# Editing a minibinder against a ribonuclease R winged-helix protein

The target was a bacterial ribonuclease R winged-helix domain-containing protein, or possibly one domain of it.

Target sequence: MYSEELSKALMGFFFGTTVSSAIIETLAESQTPLGIAEILASVRDIRRIQLPQSAVESSLTLLEEAGLVTEAGEGFKLTELGAELSAKLLELRTPPGK

Starting minibinder: SEEEESEEELEEEFARPMREYLKIKAKEFEEELEEILEKSESEEERELIIRMKKKAKYIRENADEMDIKELQKHPLELLQMYLQ

Predicted complex (target, then binder):
């Protein structure tokens, strides 16, 4: 596959520059699908950032188009691929062996 | 209409610092990719890195013209290149 150096560089760039990491983490921690209002509230409470609702909406649309998030009932949840990315995000925030 | 203008203003207040941050990080990413390219022994990986560098350069050069959706879309496209 690709080197770990490339993976770390890309994950660092993607998750350092987008709202998507907060959304992915929020959905990964939830036991149930979350609606937009619940996602907004969680991101505000966890990351201390008040996002425009349109930023969350556009991010969810893009994540769904990328196959990382899917609708489930009246909310959103991670796909299998989205859960895989959530695990890589955790690796970036908790560097093992450093 | 008034709510629409208020939302547009809120989006711009969010987007403006994001554009500046994204340009800095895209430049750092381009430099990091160049270092990885120099060490790569995989033709498939080298081809991907070249595509990513072009996209990162595009992001850095055009961030000031991007709205909030585009600011999120282009970095996600880089991730999609990797996930294929």

All structures and binding outcomes here came from computation, and none was measured.

## The binder's first two helices

The first round changed the binder's glutamate 2 to tyrosine, and the design ranked about the same as the start. Neither side chain made a lasting contact with the target from this spot at the beginning of helix 1. The starting sequence remained the best design so far.

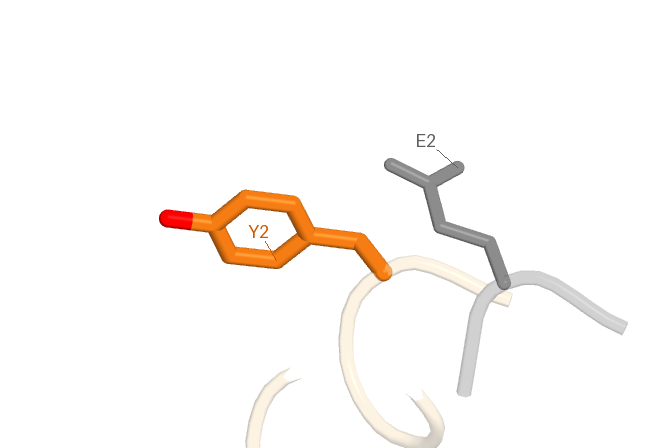
Glutamate 2 to tyrosine, with the old binder laid onto the new pose, the old side chain gray and the new one orange; target residues, blue in close-ups, are too distant to appear. Here and below, any dashes link polar atoms that lie close in one sampled model; the description keeps to bonds found in a majority of the models.

Changing isoleucine 49 to threonine, in helix 2, also left the prediction about level. Ile49 had rested against the target's Leu6, which the smaller, more polar threonine only grazed. The binder's Ile36 picked up a contact with that leucine, perhaps offsetting the loss. The edit was not kept.

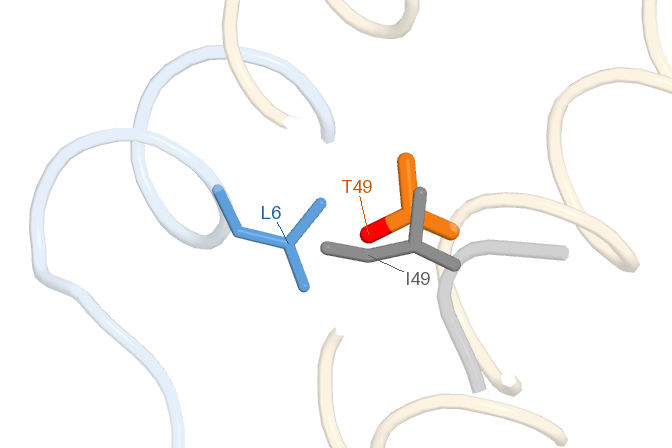
Isoleucine 49 to threonine, beside the target's Leu6.

Phenylalanine 29 to leucine, in helix 1, made no clear difference to predicted binding. The ring had lain against the target's Ala9, Leu10 and Phe13, while leucine reached only Ala9 and Phe13. The binder's Ala26 and Leu83 also lost touch with the target's Phe13 and Leu85, respectively. A smaller hydrophobic side chain seemed adequate, but Phe29 stayed.

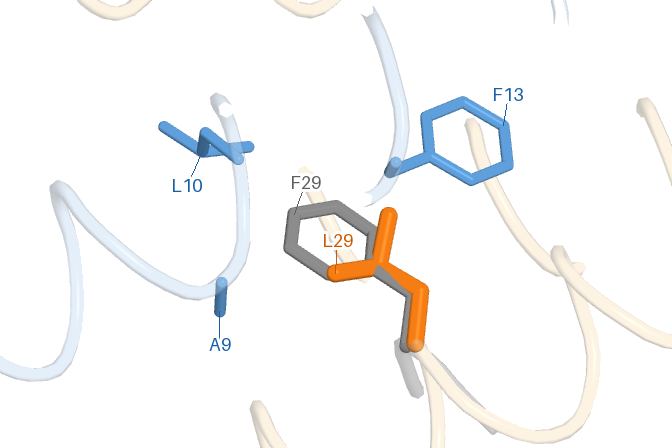
Phenylalanine 29 to leucine, with the target's Ala9, Leu10 and Phe13.

The next round changed isoleucine 59 to valine, in helix 2, and ranked on a par with the best design so far. Shorter by a carbon, valine gave up isoleucine's contact with the target's Phe13, and the binder's Tyr82 came away from the target's Met11. Other binder residues still surrounded Phe13, which may explain the tolerance. Ile59 was retained.

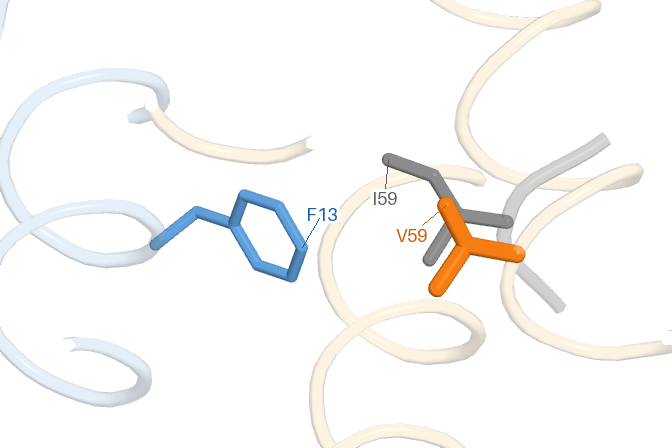
Isoleucine 59 to valine, near the target's Phe13.

## Helix 3 opposite the target's Val19

Glutamine 72 to methionine was predicted to impair binding. Gln72 had leaned on the target's Val19, and methionine touched both Val19 and Ala55. Elsewhere, the binder's Tyr21 gained the target's Gly16, but its Ile59 and Pro75 lost the target's Phe13, and its Leu79 lost the target's Met11. The site may have preferred a polar side chain, or methionine may have disturbed the surrounding fit. The edit was dropped.

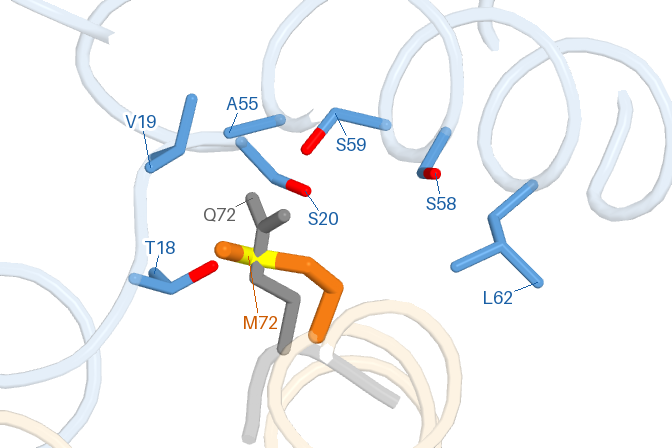
Glutamine 72 to methionine, among target residues including Val19, Ser20, Ala55 and Ser59.

## Around the target's amino terminus

With glutamate 45 changed to aspartate, in helix 2, the design ranked about the same. Glu45 had lain against the target's Tyr2 and Leu6 and hydrogen-bonded to the backbone and side chain of its Ser3. The shorter aspartate kept only the Tyr2 contact, and the binder's Tyr82 lost the target's Met11. Hydrogen bonds near a chain end often compete with water, so these may have contributed little. Glu45 stayed.

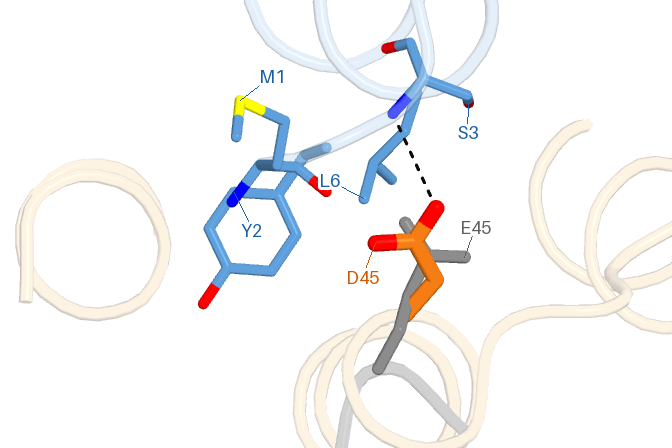
Glutamate 45 to aspartate, with the target's Met1, Tyr2, Ser3 and Leu6.

Methionine 52 to tyrosine, further along helix 2, came out level in the prediction. Methionine had touched the target's Leu10, and the aromatic ring spanned Leu6 as well, while the binder's Leu83 parted from the target's Leu85. Covering more of this hydrophobic patch brought no evident advantage, and the edit was set aside.

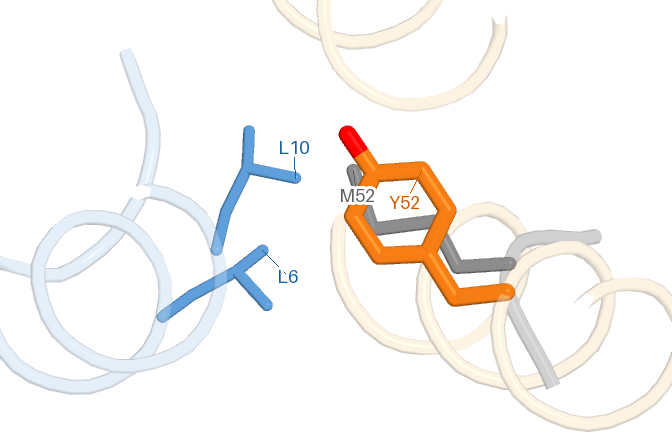
Methionine 52 to tyrosine, beside the target's Leu6 and Leu10.

Changing leucine 33 to glutamate, in helix 1, gave a design expected to be a weaker binder. Leu33 had only brushed the target's Leu6, and glutamate found no stable partner. Contacts shifted along the helix: the binder's Tyr21, Leu22 and Lys25 lost the target's Thr17, while its Met18 gained that residue. Tyr21 instead met the target's Gly16 and hydrogen-bonded to the backbone of its Gly12. A charge in a hydrophobic position plausibly altered how helix 1 sat. Leu33 was retained.

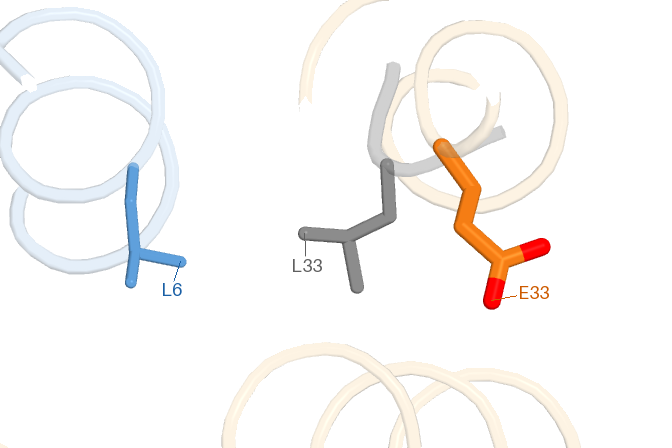
Leucine 33 to glutamate, near the target's Leu6.

## The target's loops around Thr18 and Pro52

Proline 75 to lysine, in helix 3, ranked far worse. Proline had nestled against the target's Phe13 and Thr18. The lysine variant could not be placed reliably on the target, so its contacts were unknown. One possible reason was that a long, charged side chain could not fit a space suited to a compact, nonpolar ring. The edit was discarded.

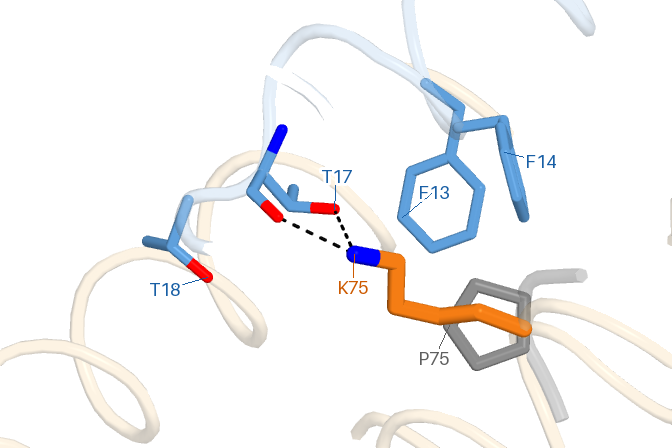
Proline 75 to lysine, with the target's Phe13, Phe14, Thr17 and Thr18.

Glutamine 72 to asparagine left predicted binding essentially unchanged. The shorter amide kept glutamine's contact with the target's Val19 and added a hydrogen bond to that residue's backbone, while the binder's Leu83 lost the target's Leu85. A neutral polar group was evidently tolerated, although the added bond did not lift the ranking. The edit was not carried forward.

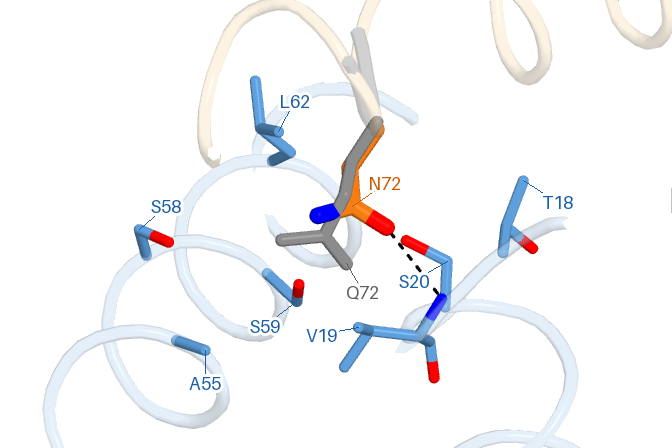
Glutamine 72 to asparagine, among target residues including Thr18, Val19, Ser20 and Ser59.

The following round changed leucine 10 to phenylalanine, in the binder's helix 1, and came out ahead in the prediction. Leucine had touched only the target's Pro52, whereas phenylalanine lay along Gln50, Leu51 and Pro52. Aromatic rings often stack well on proline and nearby backbone, and the broader coverage probably outweighed the contacts lost between the binder's Tyr82 and Leu83 and the target's Met11 and Leu85. This became the best design so far.

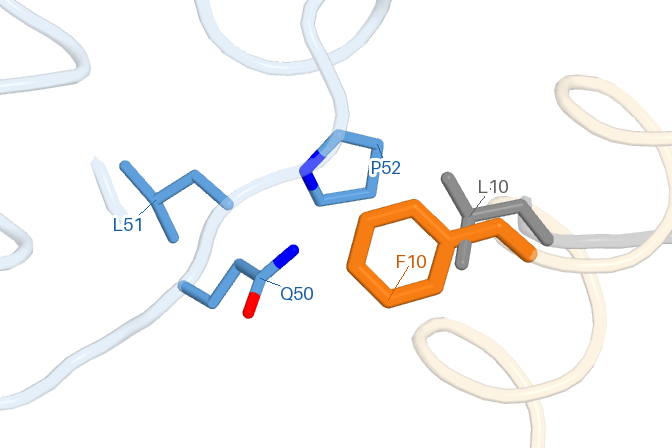
Leucine 10 to phenylalanine, with the target's Gln50, Leu51 and Pro52.

Glutamine 72 to aspartate, made on the design carrying Phe10, was predicted to improve binding by a large margin. Where glutamine had simply rested on the target's Val19, aspartate sat against Val19 and Ser20, hydrogen-bonding to their backbones and to the side chains of the target's Ser20 and Ser59. The binder's Leu22, Ala26 and Tyr82 lost contact with the target's Thr17, Phe13 and Leu6, respectively.

A short carboxylate can accept hydrogen bonds from backbone NH groups and serine hydroxyls together. That offered a likely explanation for the whole series: methionine lacked a strong acceptor, glutamine was longer and neutral, and asparagine matched the length but had no charge and carried a donor in place of an oxygen. The design with Phe10 and Asp72 became the best design so far.

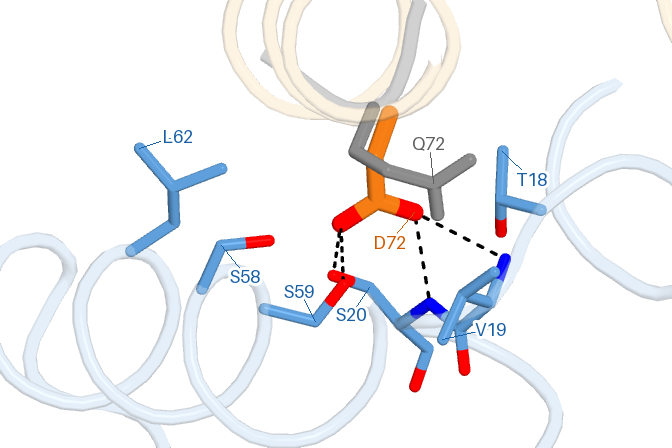
Glutamine 72 to aspartate, among target residues including Val19, Ser20, Ser58 and Ser59.

Methionine 18 to arginine, in helix 1, ranked about the same as that design. Both side chains merely skimmed the target's Thr17, Thr18 and Val19, which probably left the new charge little to do. The binder's Leu22 and Ala26 regained the target's Thr17 and Phe13, and its Asp72 shifted its packing from the target's Ser20 to Thr18. Met18 stayed.

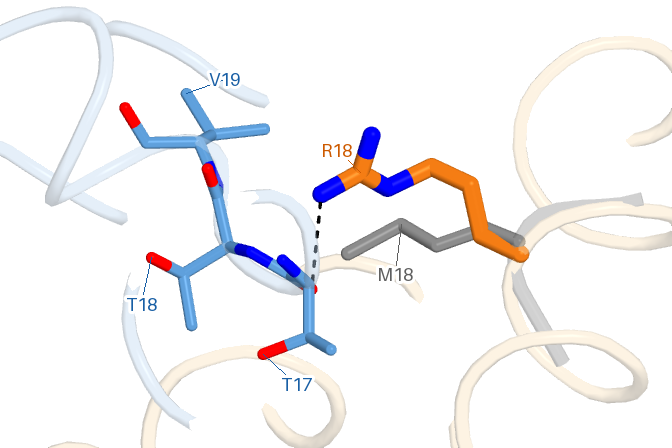
Methionine 18 to arginine, near the target's Thr17, Thr18 and Val19.

Tyrosine 21 to arginine, a turn further along, came out neither ahead nor behind in the prediction. Arginine preserved tyrosine's contact with the target's Thr17 and added a hydrogen bond to the backbone of its Gly16. The cost of restraining a flexible, well-hydrated side chain may have cancelled the gain. The edit was not kept.

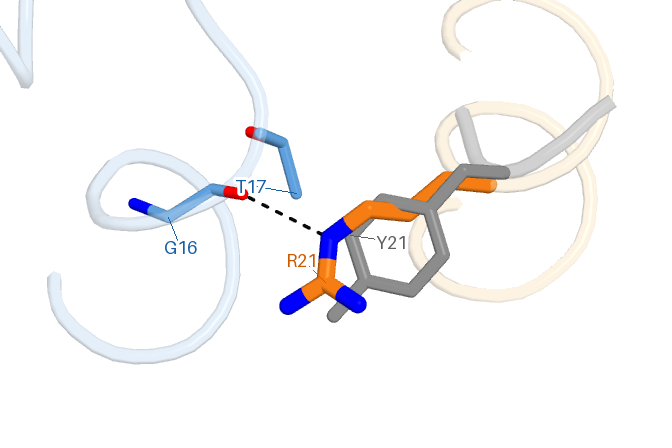
Tyrosine 21 to arginine, beside the target's Gly16 and Thr17.

## The rim of the interface and its surroundings

Glutamate 2 to tyrosine, now made alongside Phe10 and Asp72, again left the ranking about where it was. As before, neither residue engaged the target in any steady way, and Glu2 remained.

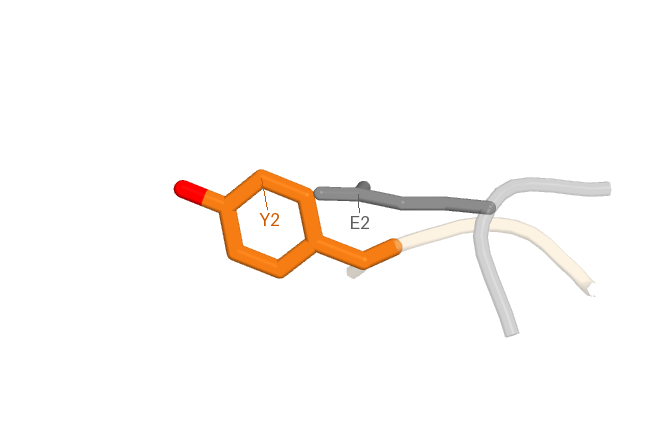
Glutamate 2 to tyrosine, with no target residue near enough to be drawn.

Isoleucine 68 to leucine, at the start of helix 3, had no clear effect on predicted binding. In the best design so far, isoleucine sat against the target's Pro52 and Ala55, which the differently branched leucine hardly reached. That packing apparently mattered little. Ile68 was retained.

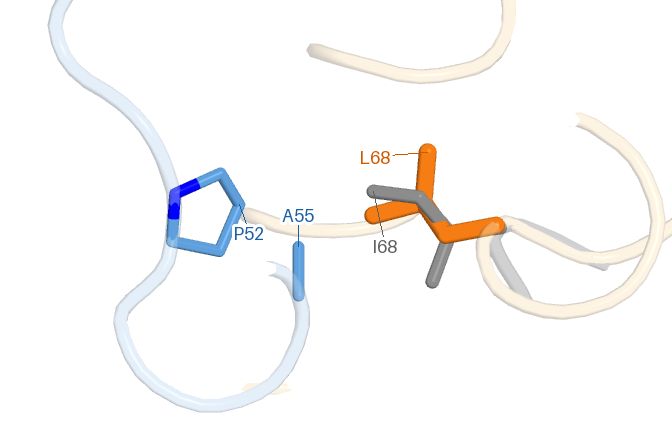
Isoleucine 68 to leucine, with the target's Pro52 and Ala55.

Changing aspartate 67 to asparagine, in the loop before helix 3, ranked level with the best design so far. Neither residue held a contact with the target, so removing the charge probably left the interface undisturbed. Asp67 stayed.

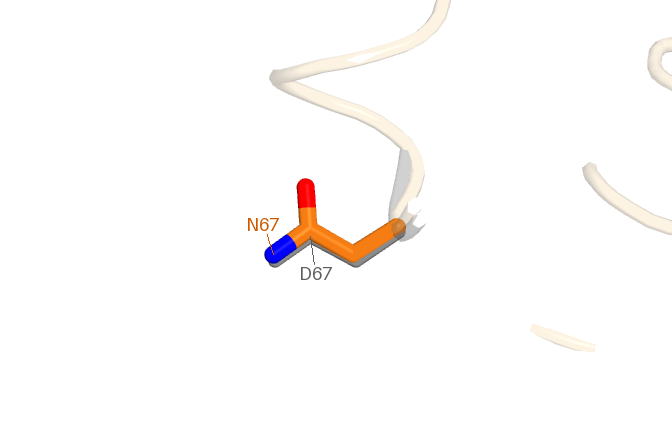
Aspartate 67 to asparagine, with no target residue close enough to appear.

With lysine 25 changed to histidine, in helix 1, the design was expected to bind about as well as before. Both side chains lay against the target's Phe13 and Thr17, suggesting that a ring could stand in for lysine's carbon chain. The binder's Leu22 and Ala26 recovered their contacts with the target's Thr17 and Phe13, without evident benefit. The edit was set aside.

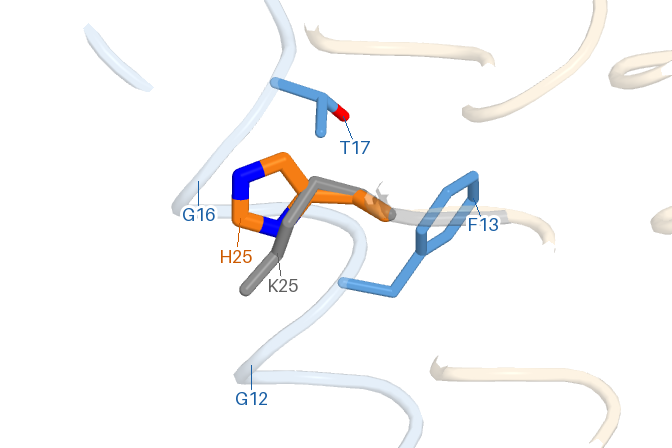
Lysine 25 to histidine, with the target's Gly12, Phe13, Gly16 and Thr17.

## The whole interface

The best design overall carried leucine 10 to phenylalanine and glutamine 72 to aspartate. It ranked far better than the start, and its interface was predicted with confidence.

Final sequence: SEEEESEEEFEEEFARPMREYLKIKAKEFEEELEEILEKSESEEERELIIRMKKKAKYIRENADEMDIKELDKHPLELLQMYLQ

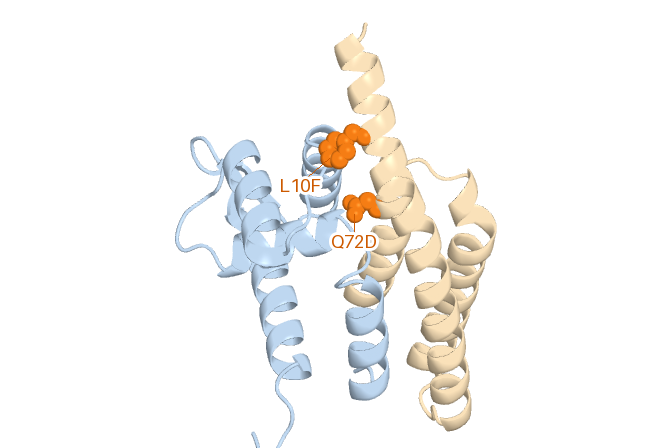
The whole final complex, with the target pale blue, the binder pale orange and the changed side chains, Phe10 and Asp72, as orange spheres.

The predictions most strongly favored a short, negatively charged acceptor at binder position 72, facing the backbone of the target's Val19 and Ser20 and the hydroxyls of its Ser20 and Ser59. They also favored an aromatic ring at position 10, covering the target's Gln50 to Pro52 beside the binder's Phe14.

Much of the remaining modelled interface was hydrophobic. The binder's Leu22, Phe29, Ile59, Pro75 and Leu78 surrounded the target's Phe13, and its Leu76 and Leu79 met the target's Phe14. The binder's Glu44, Glu45 and Tyr82 supplied hydrogen bonds near the target's amino terminus. Many of these positions were never edited, so their importance was inferred from contacts alone. Modestly smaller side chains were tolerated at positions 29, 45, 49 and 59, and the edits at 2, 18, 21, 25, 52, 67 and 68 made little difference.

The predictions disfavored methionine at binder position 72, glutamate at 33 and especially lysine at 75. They favored keeping 33 hydrophobic and 75 compact, and placing a charge where the target offered hydrogen-bond partners for it.